# Shaping a nanobody against a Rothia DUF559 protein

How does a nanobody grip a surface that mixes oily and polar chemistry? On this DUF559 domain-containing protein from Rothia, the site is mostly helical, with aromatic and aliphatic side chains beside hydrogen-bonding groups. A binder must cover the greasy parts without stranding polar atoms away from water.

Target: MADLVNPLSESAGESLVVYFLDEFGFPPCQQQVWVEGGGRRYRPDFMWPECMIILEFDGNIKYAGSNREQVFGQQNEREAWLRGRGYNVVRTNWHEVIYRPQLLAEKLKRAFASAGVYL

Starting nanobody: QVQLVESGGGLVQAGGSLRLSCAASGRNFIIIAMGWFRQAPGKERDIVAAIDAPFGNTYYADSVKGRFTISRDNAKNTVYLQMNSLKPEDTAVYYCNAFILDLVTGKFEHSWGQGTQVTVSS

Folding the sequences together gives this model.
Amino acid sequence: MADLVNPLSESAGESLVVYFLDEFGFPPCQQQVWVEGGGRRYRPDFMWPECMIILEFDGNIKYAGSNREQVFGQQNEREAWLRGRGYNVVRTNWHEVIYRPQLLAEKLKRAFASAGVYL
Amino acid sequence: QVQLVESGGGLVQAGGSLRLSCAASGRNFIIIAMGWFRQAPGKERDIVAAIDAPFGNTYYADSVKGRFTISRDNAKNTVYLQMNSLKPEDTAVYYCNAFILDLVTGKFEHSWGQGTQVTVSS
């Protein structure tokens, strides 16, 4: 019965990102934190609120199917809104985390450096 | 913990096709993604294609898009690389890679096959 449950549920991408952050020595992030303003609210995947940094994991489900154009439009609007609130938004995906983790680490280090944190 | 066995390599003329297979076996792991890398003489090993296990989403290097197709058979724990319209620059040792969660250690890690030679003659 244990084998019938997919251990790589929809949150598996988040677990992979947390592993990456720990392996590369980034500060602990926060999850489940809402950004509010202008009558809107949104919950980013990962945040360092004191640094005004957001890391968004684009699961490949977001790009699959007939709604690809709509998904991109919503992501662009969300990202612009978050940037308007003063956040530095970094984006990644499953194959970058797995196969190109150094590139992701470099992007994230640049975001921290912009906030005056040198990792 | 995980063993990867590649097959399907060989010599083929330019324009031809090959199908690589990689079977994963062993105990105490969960496959997160599988993929293919290649290494030509004097060059670094580079990603060719990958497929994630939970959703079947694929990734392709620009140099192979439209010519190569990665697929998997979950029942057999096997990944395939269909290589069409082969070119001499595709000549390399092709390595299967599995990105796994090791259930004994709790760590994510890459595991590699032994490699299979693909040679494309002009």
């Amino acid at each position: 019965m244990a084998d019938l449950v997919n251990p790589l549920s929809e949150s598996a991408g988040e677990s992979l990102v947390v592993y990456f952050l720990d392996e590369f020595g980034f500060p602990p992030c926060q999850q489940q934190v809402w950004v509010e303003g202008g009558g809107r609210r949104y919950r980013p995947d990962f945040m360092w609120p004191e640094c005004m940094i957001i890391l968004e994991f684009d699961g490949n489900i977001k790009y699959a199917g007939s709604n690809r154009e709509q998904v991109f439009g919503q992501q662009n609007e969300r990202e612009a809104w978050l940037r308007g609130r003063g956040y530095n938004v970094v984006r990644t995906n499953w194959h970058e985390v797995i196969y190109r983790p150094q590139l992701l680490a470099e992007k994230l280090k640049r975001a921290f450096a912009s906030a005056g944190v040198y990792l | 913990q995980v063993q990867l066995v590649e097959s399907g390599g060989g010599l083929v003329q330019a324009g031809g096709s090959l199908r690589l297979s990689c079977a994963a076996s062993g105990r105490n792991f969960i496959i997160i993604a599988m993929g293919w890398f290649r290494q030509a003489p004097g060059k670094e090993r580079d990603i060719v294609a990958a497929i994630d296990a939970p959703f079947g989403n694929t990734y392709y290097a620009d140099s192979v898009k439209g010519r190569f197709t990665i697929s998997r058979d979950n029942a057999k724990n096997t990944v395939y690389l269909q290589m069409n319209s082969l070119k001499p620059e595709d000549t390399a040792v092709y390595y299967c890679n599995a990105f796994i969660l090791d259930l004994v250690t709790g760590k994510f890690e890459h595991s590699w096959g032994q490699g299979t030679q693909v040679t494309v003659s002009s």

All structures and binding effects here are computed, not measured. Numbering runs sequentially along each chain, not by an antibody scheme, and residues belong to the nanobody unless marked as the target's. Each variant is compared with the working design, the best so far.

## Variant 1

In CDR3, F99 rests against target L16 and I98, while A53 in CDR2 has no regular partner. What follows from A53->N and F99->E?

Prediction: The variant ranks far worse, with no reliable placement on the target. A charge facing hydrophobic residues is the likely culprit, though the swaps are not separated.

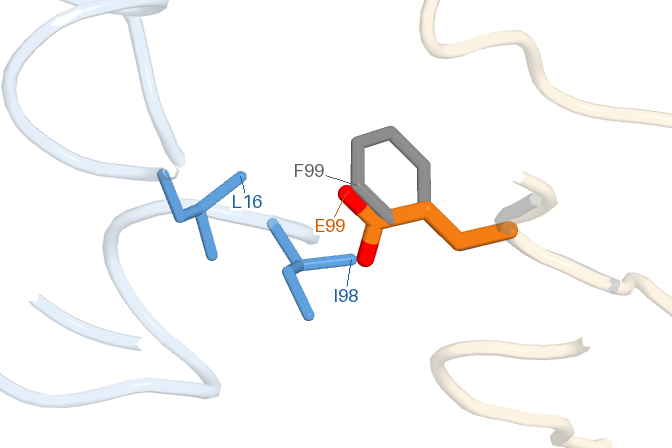
F99->E laid onto the earlier pose near target L16 and I98, with the old side chain gray, the new orange and target residues blue. Dashes in these pictures mark polar contacts in a single prediction; the discussion ignores those that don't recur across predictions.

## Variant 2

Can F99->V stand in for the ring touching target L16 and I98?

Prediction: Predicted affinity is lower. The nanobody moves, and V99 meets target I98 and Y99 but misses L16. Valine seems too short to span the patch.

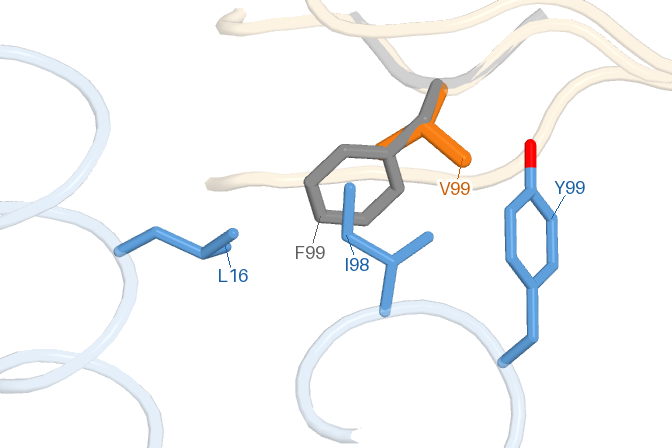
F99->V with target L16, I98 and Y99.

## Variant 3

N97 in CDR3 only grazes target Y99. What does N97->D do?

Prediction: The ranking is essentially unchanged, and the swap is not kept. D97 is equally peripheral, and a new hydrogen bond from N57 to the target's G59 backbone brings no evident gain.

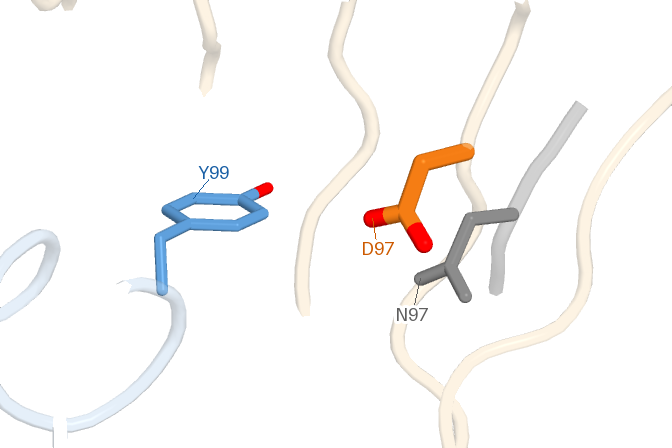
N97->D beside target Y99.

## Variant 4

Y59 in CDR2 touches target W94 and H95. F108 in CDR3 touches target L16 and Y19, its backbone hydrogen-bonding to the latter. How do Y59->V and F108->W fare?

Prediction: This pair is predicted to bind more weakly. W108 adds target A12 and S15, but V59 loses target W94. Either swap could be responsible, and wider contact at one position guarantees nothing.

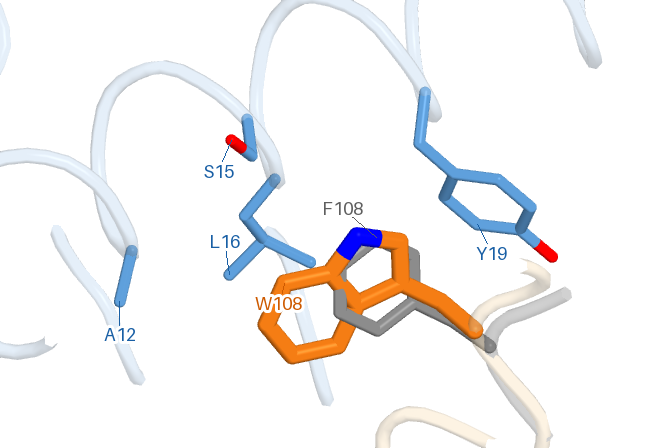
F108->W with target A12, S15, L16 and Y19.

## Variant 5

A33 in CDR1 lightly brushes target W94, I98 and Y99. What happens with A33->M?

Prediction: It ranks far worse, and no dependable complex emerges. The space under these target residues probably cannot hold a long side chain.

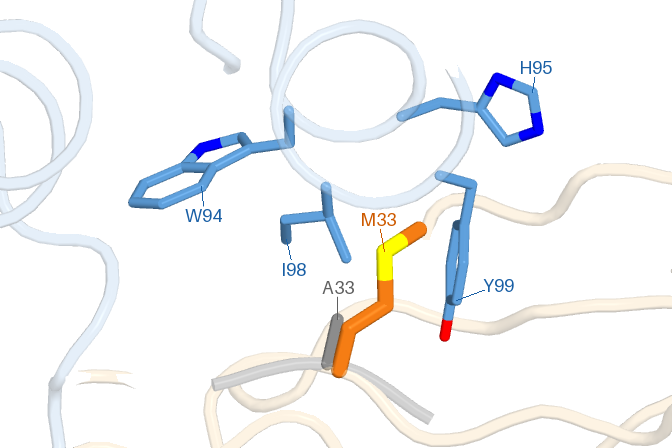
A33->M near target W94, H95, I98 and Y99.

## Variant 6

F55 in CDR2 leans on target I61. What is the effect of F55->N?

Prediction: Predicted affinity is higher, and this becomes the working design. N55 hydrogen-bonds to target N6, suggesting that an amide suits this partly polar edge better than a ring.

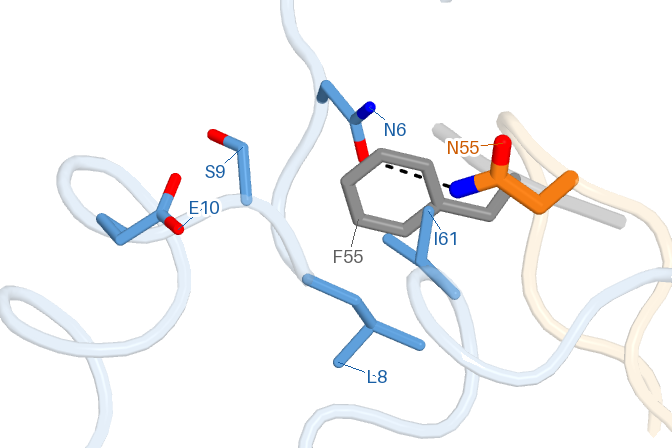
F55->N with target N6, L8, S9, E10 and I61.

## Variant 7

I31 in CDR1 makes no lasting contact with the target. Does I31->L matter?

Prediction: The two designs rank about level, so I31 stays. Leucine is chemically similar and also remains off the interface.

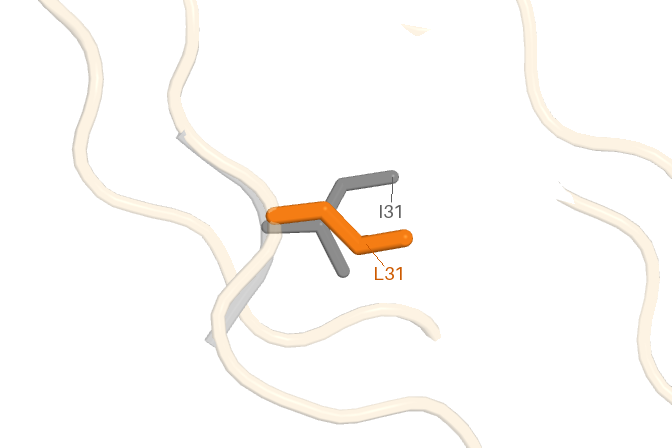
I31->L, with no target residue near enough to draw.

## Variant 8

I30 has no partner, A33 brushes target W94, I98 and Y99, N57 contacts target W94, and T58 grazes it. What comes of I30->R, A33->G, N57->Q and T58->L?

Prediction: The combination ranks worse. In an altered pose, R30 reaches target L8, but positions 33, 50, 57, 58 and 59 all part from target W94. Uncovering that ring may be the cost, though no single swap can be blamed.

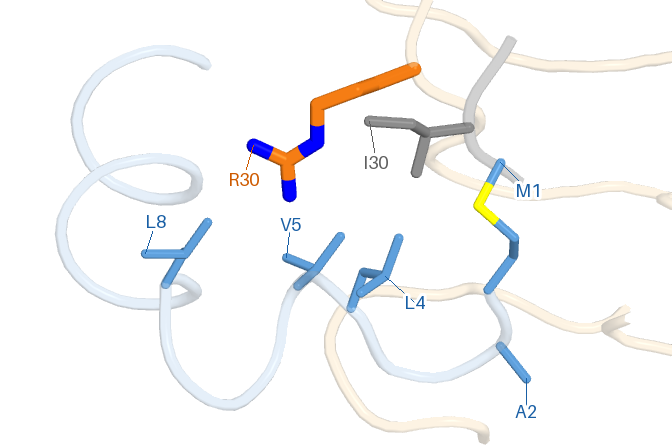
I30->R with target M1, A2, L4, V5 and L8.

## Variant 9

F29 in CDR1 does not regularly meet the target. What about F29->V?

Prediction: Binding is predicted to weaken. V29 also lacks a partner, yet the nanobody repositions. The contacts do not explain this; the ring may support the loop's shape.

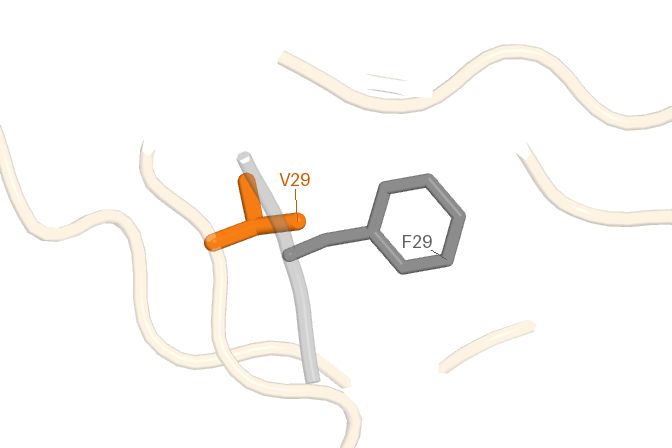
F29->V, with no target residue in drawing range.

## Variant 10

F29 is off the interface, A33 and G35 skim target Y99, and P54 touches target N6 and P7. How does the design respond to F29->Y, A33->L, G35->L and P54->F?

Prediction: It ranks far worse and finds no convincing pose. All four swaps add bulk, and crowding at 33 would be consistent with variant 5.

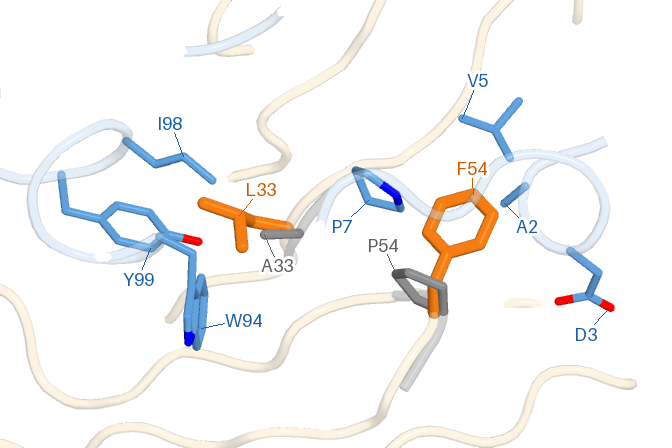
P54->F and A33->L laid onto the earlier pose, near target P7, W94, I98 and Y99.

## Variant 11

I30 has no partner, while D52 in CDR2 touches target L8 and W94. What do I30->D and D52->E bring?

Prediction: The pair is predicted to bind more tightly and joins the working design. E52 keeps target W94 but leaves L8, and D30 contacts nothing. The contacts offer no clear explanation, and credit cannot be divided.

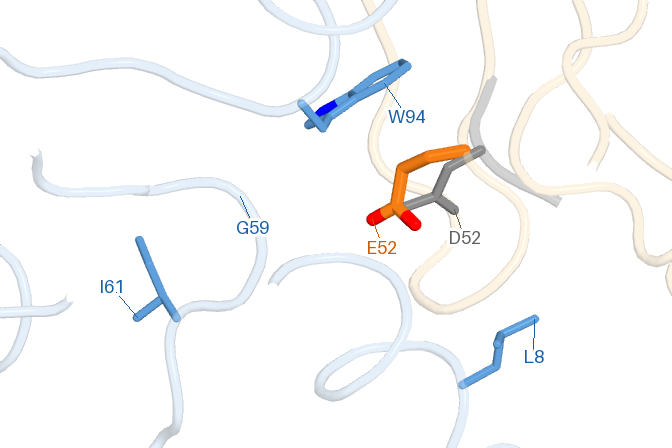
D52->E with target L8, G59, I61 and W94.

## Variant 12

A53 and G106 lack partners, T58 grazes target W94, and F108 touches target L16 and Y19. Where do A53->T, T58->L, G106->H and F108->Y lead?

Prediction: The variant ranks better, and all four swaps carry forward. Y108 keeps both partners, H106 skims target Y19, and T53 and L58 make no lasting contact. As the nanobody resettles, I32 and P54 take over target W94 from A50, N57 and Y59, and E52 hydrogen-bonds to the target's H95 backbone. This rearrangement may explain the gain.

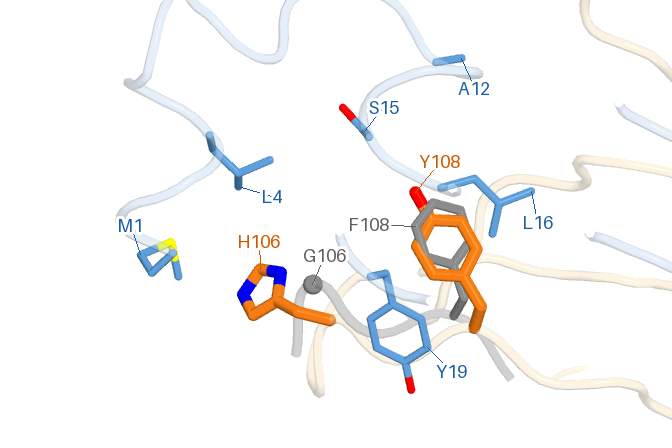
F108->Y and G106->H with target L4, A12, S15, L16 and Y19.

## Variant 13

F99 covers target L16 and I98, and K107 just reaches target Y19. What results from F99->G and K107->R?

Prediction: Predicted affinity drops. R107 stays marginal, G99 touches nothing, and the changed pose breaks the salt bridge between D46 and target R100. I32 and A33 now meet target I98 but apparently cannot replace the ring.

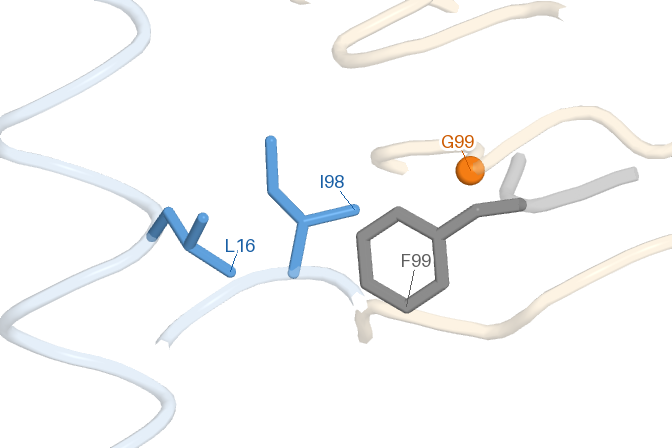
F99->G with target L16 and I98.

## Variant 14

N57 touches target N60, Y59 touches target H95, and K107 grazes target Y19. H110 lies against target I98 and Y99, hydrogen-bonding to the I98 backbone. How do N57->S, Y59->W, K107->N and H110->A compare?

Prediction: They rank far worse. S57 moves to target W94, and W59 and N107 keep the old partners. A110 loses every contact, and E52's hydrogen bond disappears. Removing the histidine is the likeliest cause, though it is not tested alone.

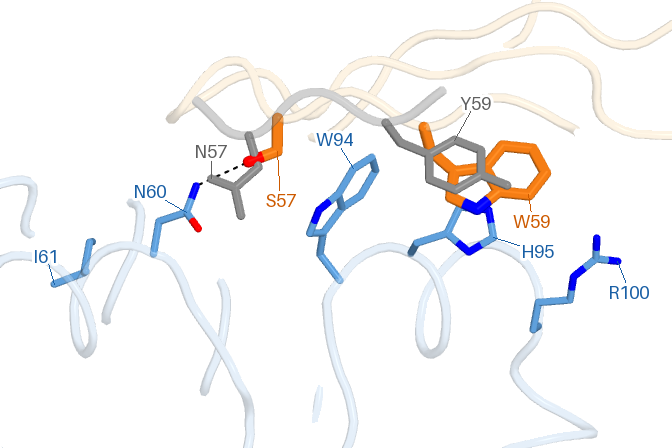
N57->S and Y59->W with target N60, I61, W94, H95 and R100.

## Variant 15

N55 now only skims target N60 and W94, while Y108 touches target L16 and Y19. What do N55->T and Y108->L do?

Prediction: The variant is predicted to bind more weakly. T55 brushes target S9 and I61. L108 keeps target Y19 but trades L16 for L4, and target W94 returns to its earlier partners as E52's hydrogen bond goes. Variant 12's arrangement appears undone.

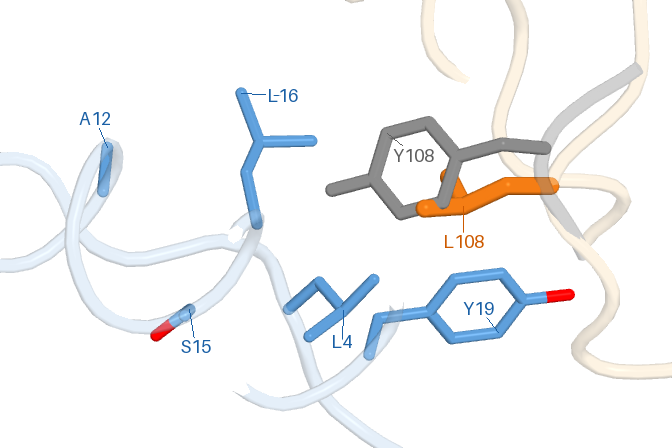
Y108->L with target L4, A12, S15, L16 and Y19.

## Variant 16

N97 grazes target Y99, and K107 grazes target Y19. F99 and Y108 share target L16, also touching target I98 and Y19 respectively. What follows from N97->S, F99->W, K107->Y and Y108->W?

Prediction: This ranks far worse, with no trustworthy binding geometry. Two tryptophans may overcrowd the area around target L16, although the other swaps could contribute.

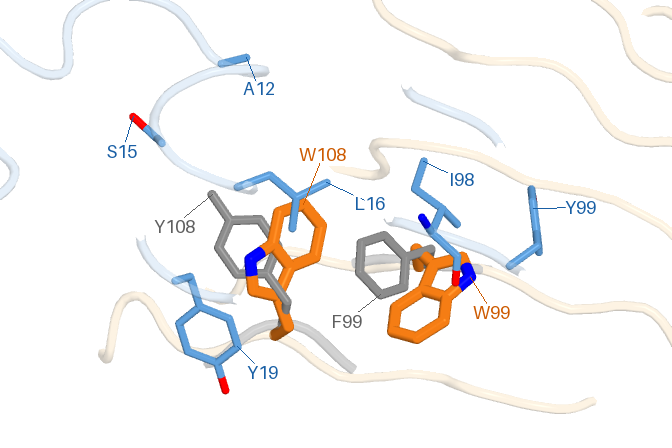
Y108->W and F99->W laid onto the earlier pose, near target L16, Y19, I98 and Y99.

## Variant 17

Y108 spans target L16 and Y19. What does Y108->L do alone?

Prediction: Predicted affinity is lower. L108 touches target Y19 and bonds to it through the backbone, but misses target L16. The nanobody shifts, losing E52's hydrogen bond and the contacts of I32 and P54 with target W94. The ring probably helps set the whole pose.

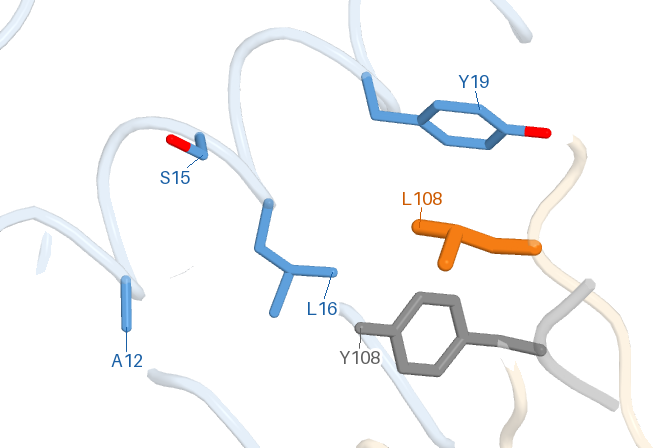
Y108->L with target A12, S15, L16 and Y19.

## The final design

Variant 12 is the best overall and ranks far better than the start. It carries I30->D, D52->E, A53->T, F55->N, T58->L, G106->H and F108->Y.

Final nanobody: QVQLVESGGGLVQAGGSLRLSCAASGRNFDIIAMGWFRQAPGKERDIVAAIETPNGNLYYADSVKGRFTISRDNAKNTVYLQMNSLKPEDTAVYYCNAFILDLVTHKYEHSWGQGTQVTVSS

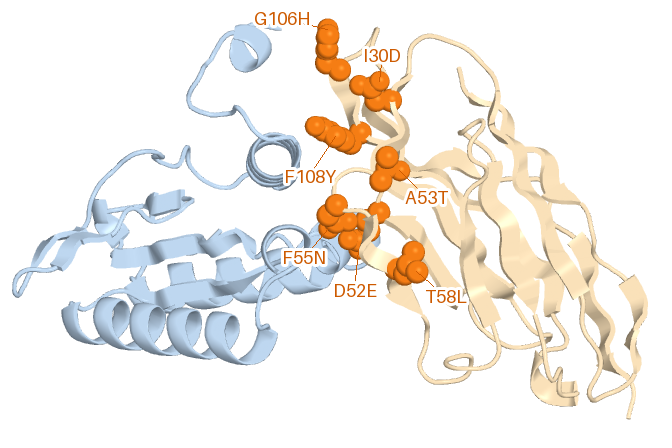
The final complex, with the target pale blue, the nanobody pale orange and changed side chains as orange spheres.

## What this target wants

The predictions favor two single aromatic rings over target L16: phenylalanine at 99, also reaching target I98, and tyrosine or phenylalanine at 108, also reaching target Y19. H110 adds ring contact with target I98 and Y99 and a backbone hydrogen bond. The hydrophobic F37, I47 and A50 surround target Y99, while the acidic D46 pairs with target R100.

Around target W94 and H95, the favored design combines nonpolar contact from I32, P54 and Y59 with a hydrogen bond from E52, though these roles vary with the pose. At 55, asparagine is preferred to phenylalanine.

The predictions argue against bulk at 33, smaller side chains at 99 or 108, and trimming F29 despite its lack of target contact. Charge at 99, tryptophan at 99 or 108, and removal of H110 also look unfavorable, but that evidence comes only from combined swaps.